# Reshaping a minibinder against an NlpC/P60 domain

The binder covered a surface made of an arginine-bearing helix, a leucine-rich loop and strands carrying valines, histidines and a glutamate. That surface belongs to an NlpC/P60 domain-containing protein from Gammaproteobacteria. All structures and binding effects described here were computed, not measured.

Target sequence: MNTVPKHTQEHILALARRCLLTPFRHQGRQIGIGLDCAGVAFYILDQLGLPYTDLTGYPRTPYKGMLKAAMDAQPSLRPVATPEPGDILLMRITRAPQHVAIYSGLIDGHPHIIHSYSTVEKVVEHVIDADWRARIIQAYRITP

Starting binder, 63 residues: GASSEEELQRALERFYKWLYEMKRKLGGKVPLSEFEKWLEENPDARNNKWIRRIIEFLFEFLR

The predicted pose of the binder on its target:
Amino acid sequence: MNTVPKHTQEHILALARRCLLTPFRHQGRQIGIGLDCAGVAFYILDQLGLPYTDLTGYPRTPYKGMLKAAMDAQPSLRPVATPEPGDILLMRITRAPQHVAIYSGLIDGHPHIIHSYSTVEKVVEHVIDADWRARIIQAYRITP
Amino acid sequence: GASSEEELQRALERFYKWLYEMKRKLGGKVPLSEFEKWLEENPDARNNKWIRRIIEFLFEFLR
Repeated sequence: MNTVPKHTQEHILALARRCLLTPFRHQGRQIGIGLDCAGVAFYILDQLGLPYTDLTGYPRTPYKGMLKAAMDAQPSLRPVATPEPGDILLMRITRAPQHVAIYSGLIDGHPHIIHSYSTVEKVVEHVIDADWRARIIQAYRITP
Repeated sequence: GASSEEELQRALERFYKWLYEMKRKLGGKVPLSEFEKWLEENPDARNNKWIRRIIEFLFEFLR
């Protein structure tokens, strides 16, 4: 049984929402100063006191599949078939699986994500349409 | 602390519900004047600097 308790989901989302408006910074790991997409996920894991392998040495243009392999290797993440609030989503941008976001669940019936989005240059939360949902490659559940 | 995070979550839920309803009613971009009315009606969002900054940015991003 892999379901995360509801209070843990709420805590993960509170941590993700603390990141809102942090500027985007490639390889950034500092809330309020700069985070990239992986930085949001690692901030959450760090604040939960969970082990993780930092990706700061990860190249700007990783080899195809490297981000998925890195996510699959994380000690505190488990792949799951159906996303639940608080899960980390590995997503395709254009042709490559080069993005992660936090699934924040349904708000007023609409699915949302929290992520460091370089196009907006900040951590934002927004609704995702069917095109964004179709880009989800794998959901990962944070497990102690 | 935890009460501030709960306040943000509640304010965001009200903001998103209001925004989606306004976009449906107006059939397009929501004017700043409507957002100003929403802030007047939602003093917890208006009067908390952290919450207000987040919601103001999200309004400009999503309007």

The binder faced the target with helices 1 and 4. Each step made replacements in the parent, meaning the best design up to that point, and was judged against it.

## The target's Arg17 and valine patch

In silico, the first step, Q9S+K49P, was expected to raise affinity greatly. Binder Gln9 had only grazed target Arg17, whereas Ser9 hydrogen-bonded to it and nestled against target Ala14. Binder Glu13 also gained a salt bridge to that arginine, although Tyr16 lost a hydrogen bond to the backbone of target Glu125 and Phe57 lost touch with target Val120.

A short polar side chain may suit the space beside the target helix. Position 49 made no lasting contact as lysine or proline, but its share of the gain could not be separated. This variant became the parent.

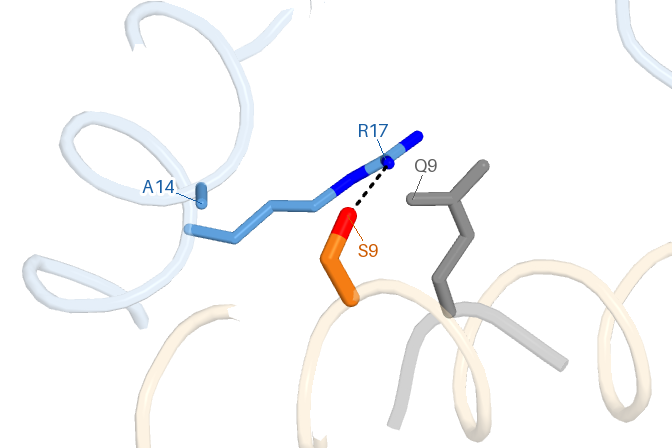
Q9S beside target Ala14 and Arg17, with the old side chain in gray, the new one in orange and target residues in blue. Each close-up shows one of several predicted models, with close polar atoms joined by dashes; a bond that most other predictions lack is treated as absent in the text.

Computationally, the binder carrying E13D+F61Y bound far less favorably than the parent, and no reliable pose emerged. Binder Glu13 had paired with target Arg17, while Phe61 had covered target Val120, Val124 and His126. Aspartate keeps the charge but shortens the reach, and tyrosine brings a hydroxyl to a largely nonpolar patch. Either could have contributed.

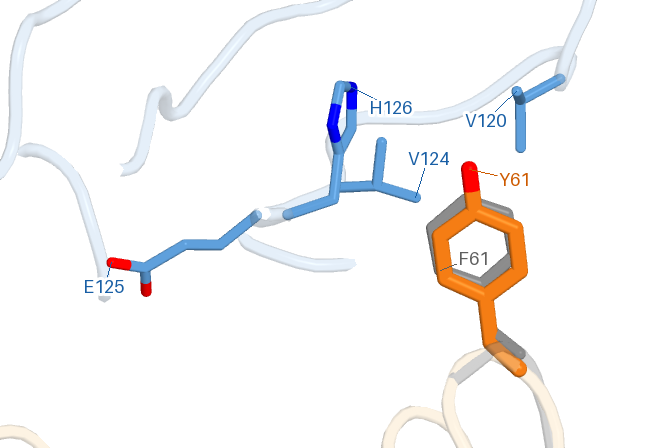
F61Y near target Val120, Val124, Glu125 and His126.

Our model estimated that I54Y+F61I sharply diminished binding, again leaving the binder's placement uncertain. Binder Ile54 had rested against target Leu20 and Leu21, where a tyrosine may be too bulky. Isoleucine at 61 stays hydrophobic but lacks the broad ring that spanned the target's valines, which suggests that shape mattered as well as hydrophobicity.

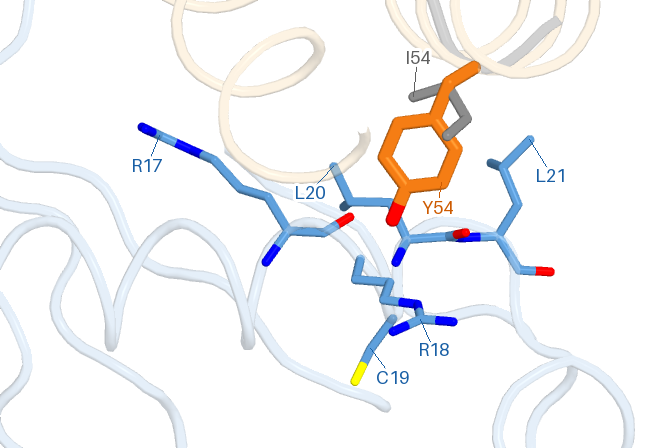
I54Y overlaid on the parent's pose, near target Arg17, Arg18, Cys19, Leu20 and Leu21.

## The target's strands and neighboring helix

In silico, Y16S+F57S was expected to lower affinity. Binder Tyr16 had lain against target Ile107 and Glu125, hydrogen-bonding to the latter, and Phe57 had covered target Leu21 and Lys122. The variant docked differently, with Ser16 against target Leu21 and Ser57 just brushing Glu125. Removing both rings probably left too little surface to hold the original arrangement.

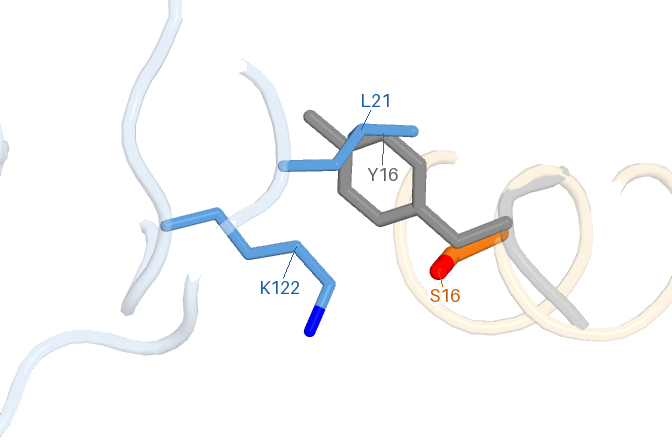
Y16S with the old binder overlaid on the new pose, near target Leu21 and Lys122.

Computationally, the binder carrying E5Q+L8Q compared very poorly with the parent and had no dependable pose. Binder Glu5 had touched target Ala14 and formed a salt bridge with Arg18, while Leu8 had leaned on target Arg17. The carbon chain of an arginine offers a nonpolar surface, so making Leu8 polar may have mattered alongside the lost charge.

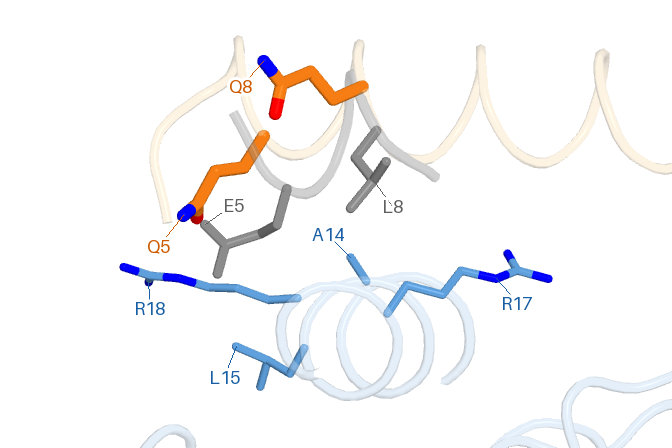
E5Q+L8Q overlaid on the parent's pose, near target Ala14, Leu15, Arg17 and Arg18.

Our model estimated that I54Q+F61R greatly weakened binding, and it could not place the binder with confidence. The step put an amide where binder Ile54 had met the target's leucines and a charge where Phe61 had met its valines. Burying such groups without polar partners is generally costly, a plausible explanation here.

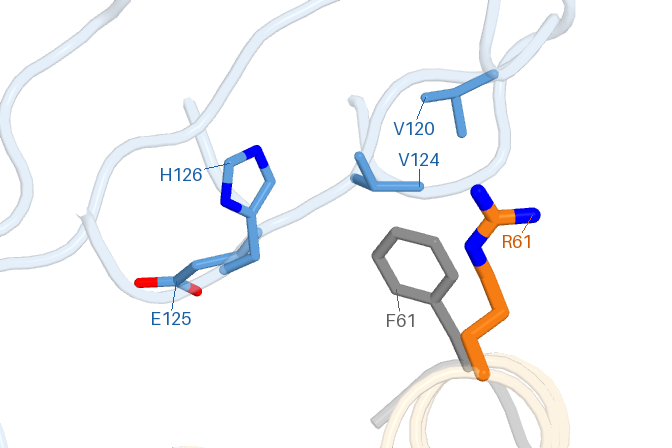
F61R overlaid on the parent's pose, near target Val120, Val124, Glu125 and His126.

In silico, Y20L+W50Q was expected to cut affinity steeply, and no convincing complex formed. Binder Tyr20 had contacted target Asp108 and hydrogen-bonded to His112, a bond that a leucine side chain cannot make. Binder Trp50 had lain against target Arg18, and glutamine offers much less surface than an indole ring. The two losses could not be weighed separately.

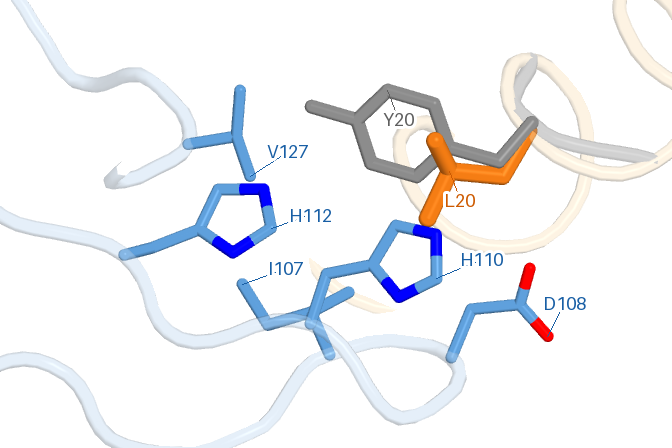
Y20L overlaid on the parent's pose, near target Ile107, Asp108, His110, His112 and Val127.

Computationally, the binder carrying Y16M+R53F bound much less favorably than the parent, with its position unresolved. Methionine lacks both the ring that binder Tyr16 set against target Ile107 and the hydroxyl available to target Glu125. Binder Arg53 had only skimmed target Leu21. A phenylalanine there might seem a natural partner for leucine, but any benefit was hidden in this combination.

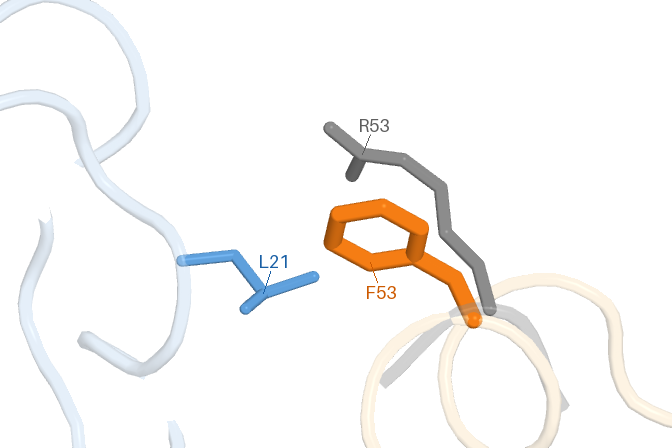
R53F overlaid on the parent's pose, near target Leu21.

## Around the target's Glu125 and Arg18

Our model estimated that S33E+L58M strongly boosted binding. Binder Leu58 had made only glancing contact with target Leu20 and Glu125, whereas Met58 settled against Glu125. Its flexible, unbranched chain may follow that surface more closely. Position 33, in binder helix 2, stayed out of steady contact, though an indirect contribution remained possible.

Binder Glu5 lost its salt bridge to target Arg18, so that pairing appeared dispensable. Both replacements were carried into the new parent.

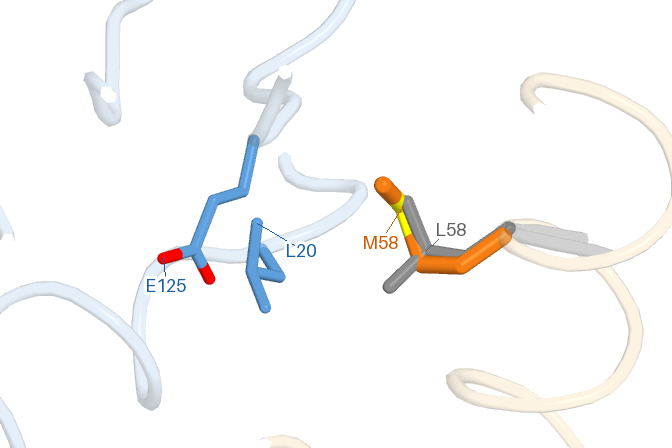
L58M near target Leu20 and Glu125.

In silico, E5R+L62F was expected to reduce affinity substantially. Binder Arg5 still touched target Ala14 and Arg18, but now held a positive charge close to another, which probably caused repulsion. Phe62 added target Val124 to the His126 contact that Leu62 had made.

Contacts also shifted along binder helix 1. Ser9 moved from target Ala14 toward Arg17, Leu12 and Glu13 lost their snug fit against that arginine, and Glu13 and Tyr16 reached target Ile107 and His112, respectively. The added contacts evidently did not compensate.

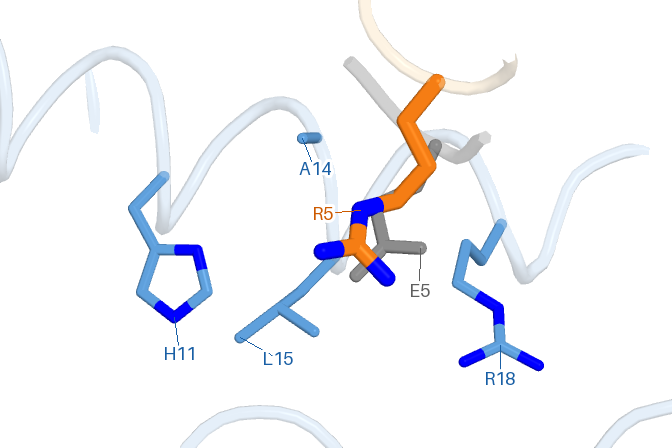
E5R near target His11, Ala14, Leu15 and Arg18.

Computationally, the binder carrying E5Q+F57D fell far short of the parent and found no trustworthy pose. With the Glu5 salt bridge already absent, suspicion fell more on binder position 57. Aspartate could in principle pair with target Lys122, but it removed the ring covering that residue and put a charge beside target Leu21. Neither replacement was tested alone.

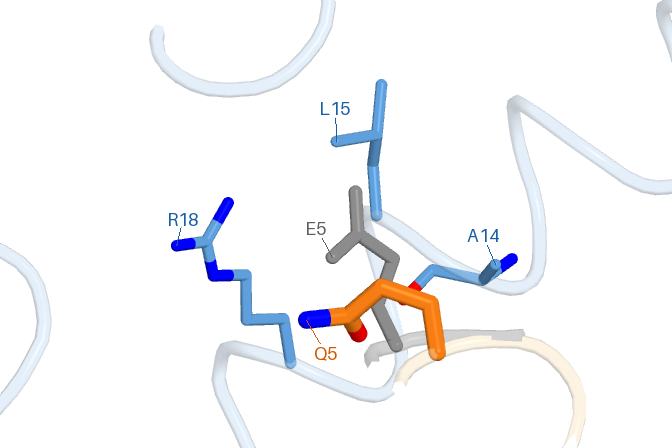
E5Q near target Ala14, Leu15 and Arg18.

Our model estimated that E5H+F57I diminished binding by a wide margin. Binder His5 touched and hydrogen-bonded to target Arg18 but gave up Ala14. Ile57 kept target Leu21 but no longer reached Lys122. Together with the serine and aspartate variants, this suggested that position 57 needed a side chain broad enough to span both.

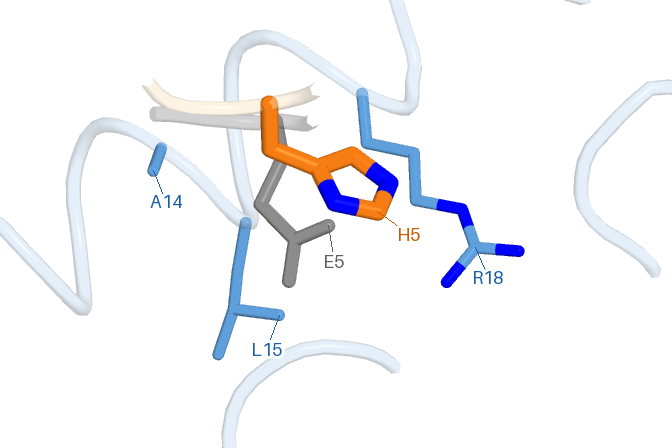
E5H near target Ala14, Leu15 and Arg18.

## The binder's periphery and the target's Ile107–Asp108 edge

In silico, A2M+L32E was expected to raise affinity. Neither binder position touched the target steadily, before or after, and the only contact gained was between binder Tyr20 and target Asp108. The contacts did little to explain the improvement, which may have been indirect. This variant became the parent.

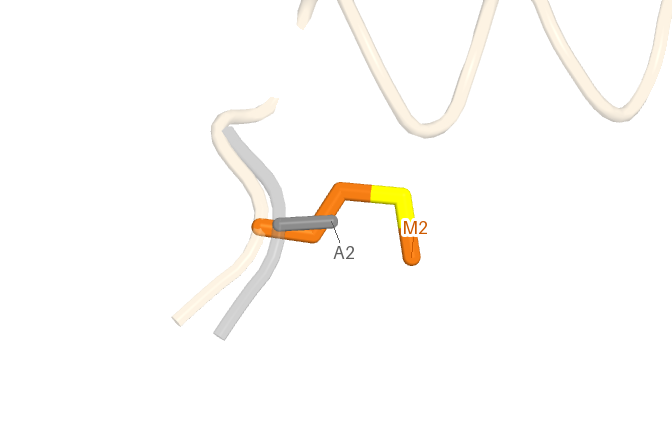
A2M, with no target residue close enough to be drawn.

Computationally, the binder carrying E6G+F61Y bound less favorably than the parent. Binder position 6 barely reached target Ala14 as either residue, but glycine tends to destabilize a helix. Tyr61 kept target Val120 and Val124 while losing His126. The hydroxyl may have shifted the ring, consistent with the earlier setback involving F61Y, although both steps included a second replacement.

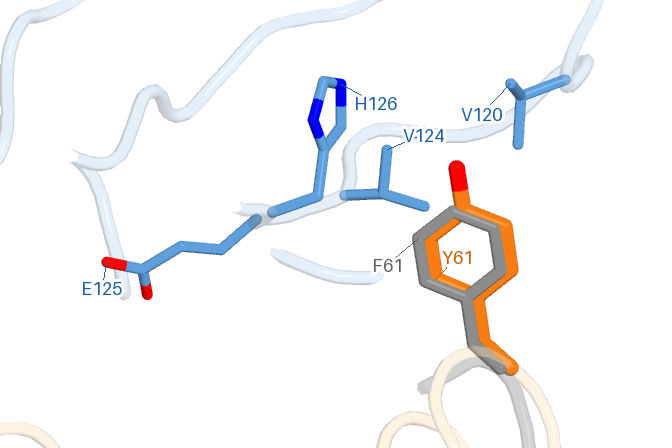
F61Y near target Val120, Val124, Glu125 and His126.

Our model estimated that E13Y+M58N markedly diminished binding. Binder Tyr13 lay against target Ile107, abandoning the contact and salt bridge that Glu13 had made with Arg17. The shorter, polar Asn58 scarcely met target Glu125, where Met58 had fitted closely. Reach probably mattered at both positions, with charge also counting at 13.

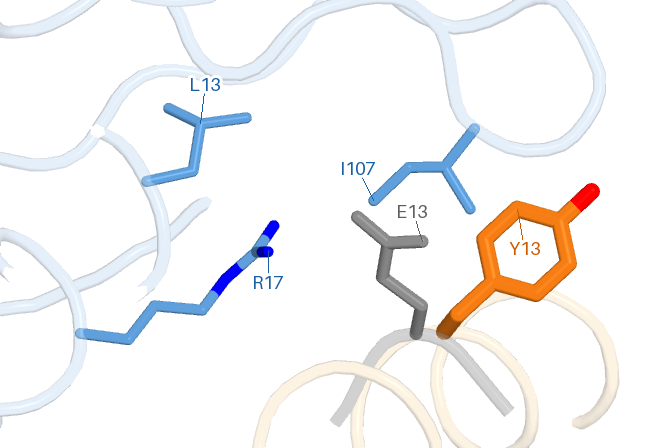
E13Y near target Leu13, Arg17 and Ile107.

In silico, Y16H+R24Y was expected to lower affinity greatly. Binder His16 kept target Ile107 and Glu125 and added His112, but lost the hydrogen bond to Glu125. Binder Arg24 had formed a salt bridge with target Asp108, whereas Tyr24 made no lasting contact. Between them, binder Tyr20 lost its Asp108 contact and its hydrogen bond to His112.

Farther along the helix, binder Glu5 regained its bridge to target Arg18, Ser9 shifted from Ala14 toward Arg17, and Glu13 reached Ile107. These gains apparently could not offset the disrupted polar network.

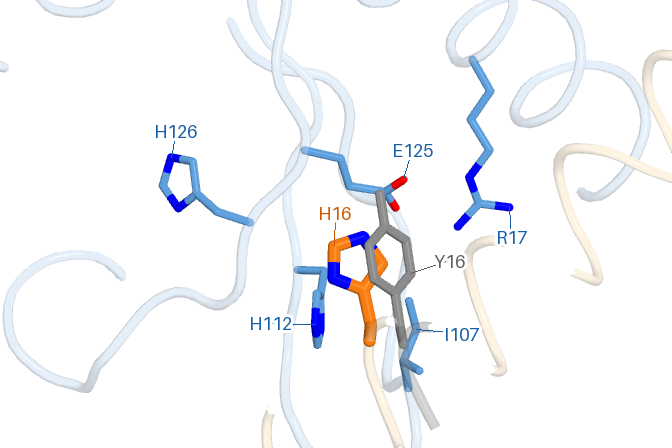
Y16H near target Arg17, Ile107, His112, Glu125 and His126.

## What this surface wanted from a binder

The best design overall carried Q9S+K49P, S33E+L58M and A2M+L32E. It was predicted to bind far better than the starting binder, with a confidently modelled interface.

Final binder: GMSSEEELSRALERFYKWLYEMKRKLGGKVPEEEFEKWLEENPDARNNPWIRRIIEFMFEFLR

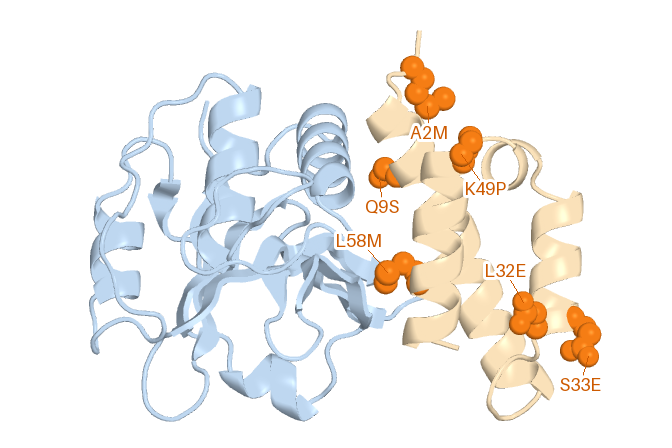
The final complex, with the target in pale blue, the binder in pale orange and side chains that differ from the start as orange spheres.

Because replacements came in pairs, preferences at single positions remained inferences. On binder helix 1, the predictions favored surrounding target Arg17 with nonpolar Leu8 and Leu12, a small hydrogen-bonding Ser9 and a long, acidic Glu13. They also favored tyrosines at 16 and 20, hydrogen-bonded to target Glu125 and His112, and a positive Arg24 opposite target Asp108.

On binder helix 4, they favored closely fitted hydrophobic side chains: Trp50 against target Arg18, Ile54 against the leucine loop, Phe57 across Leu21 and Lys122, and flexible Met58 against Glu125. Binder Phe61 covered the target's valines and His126, with Leu62 alongside.

The predictions argued against shrinking the interface rings, adding polar groups at binder positions 54, 57, 58 or 61, and placing a positive charge at 5 beside target Arg18. New contacts were a poor bargain when they came at the expense of this arrangement.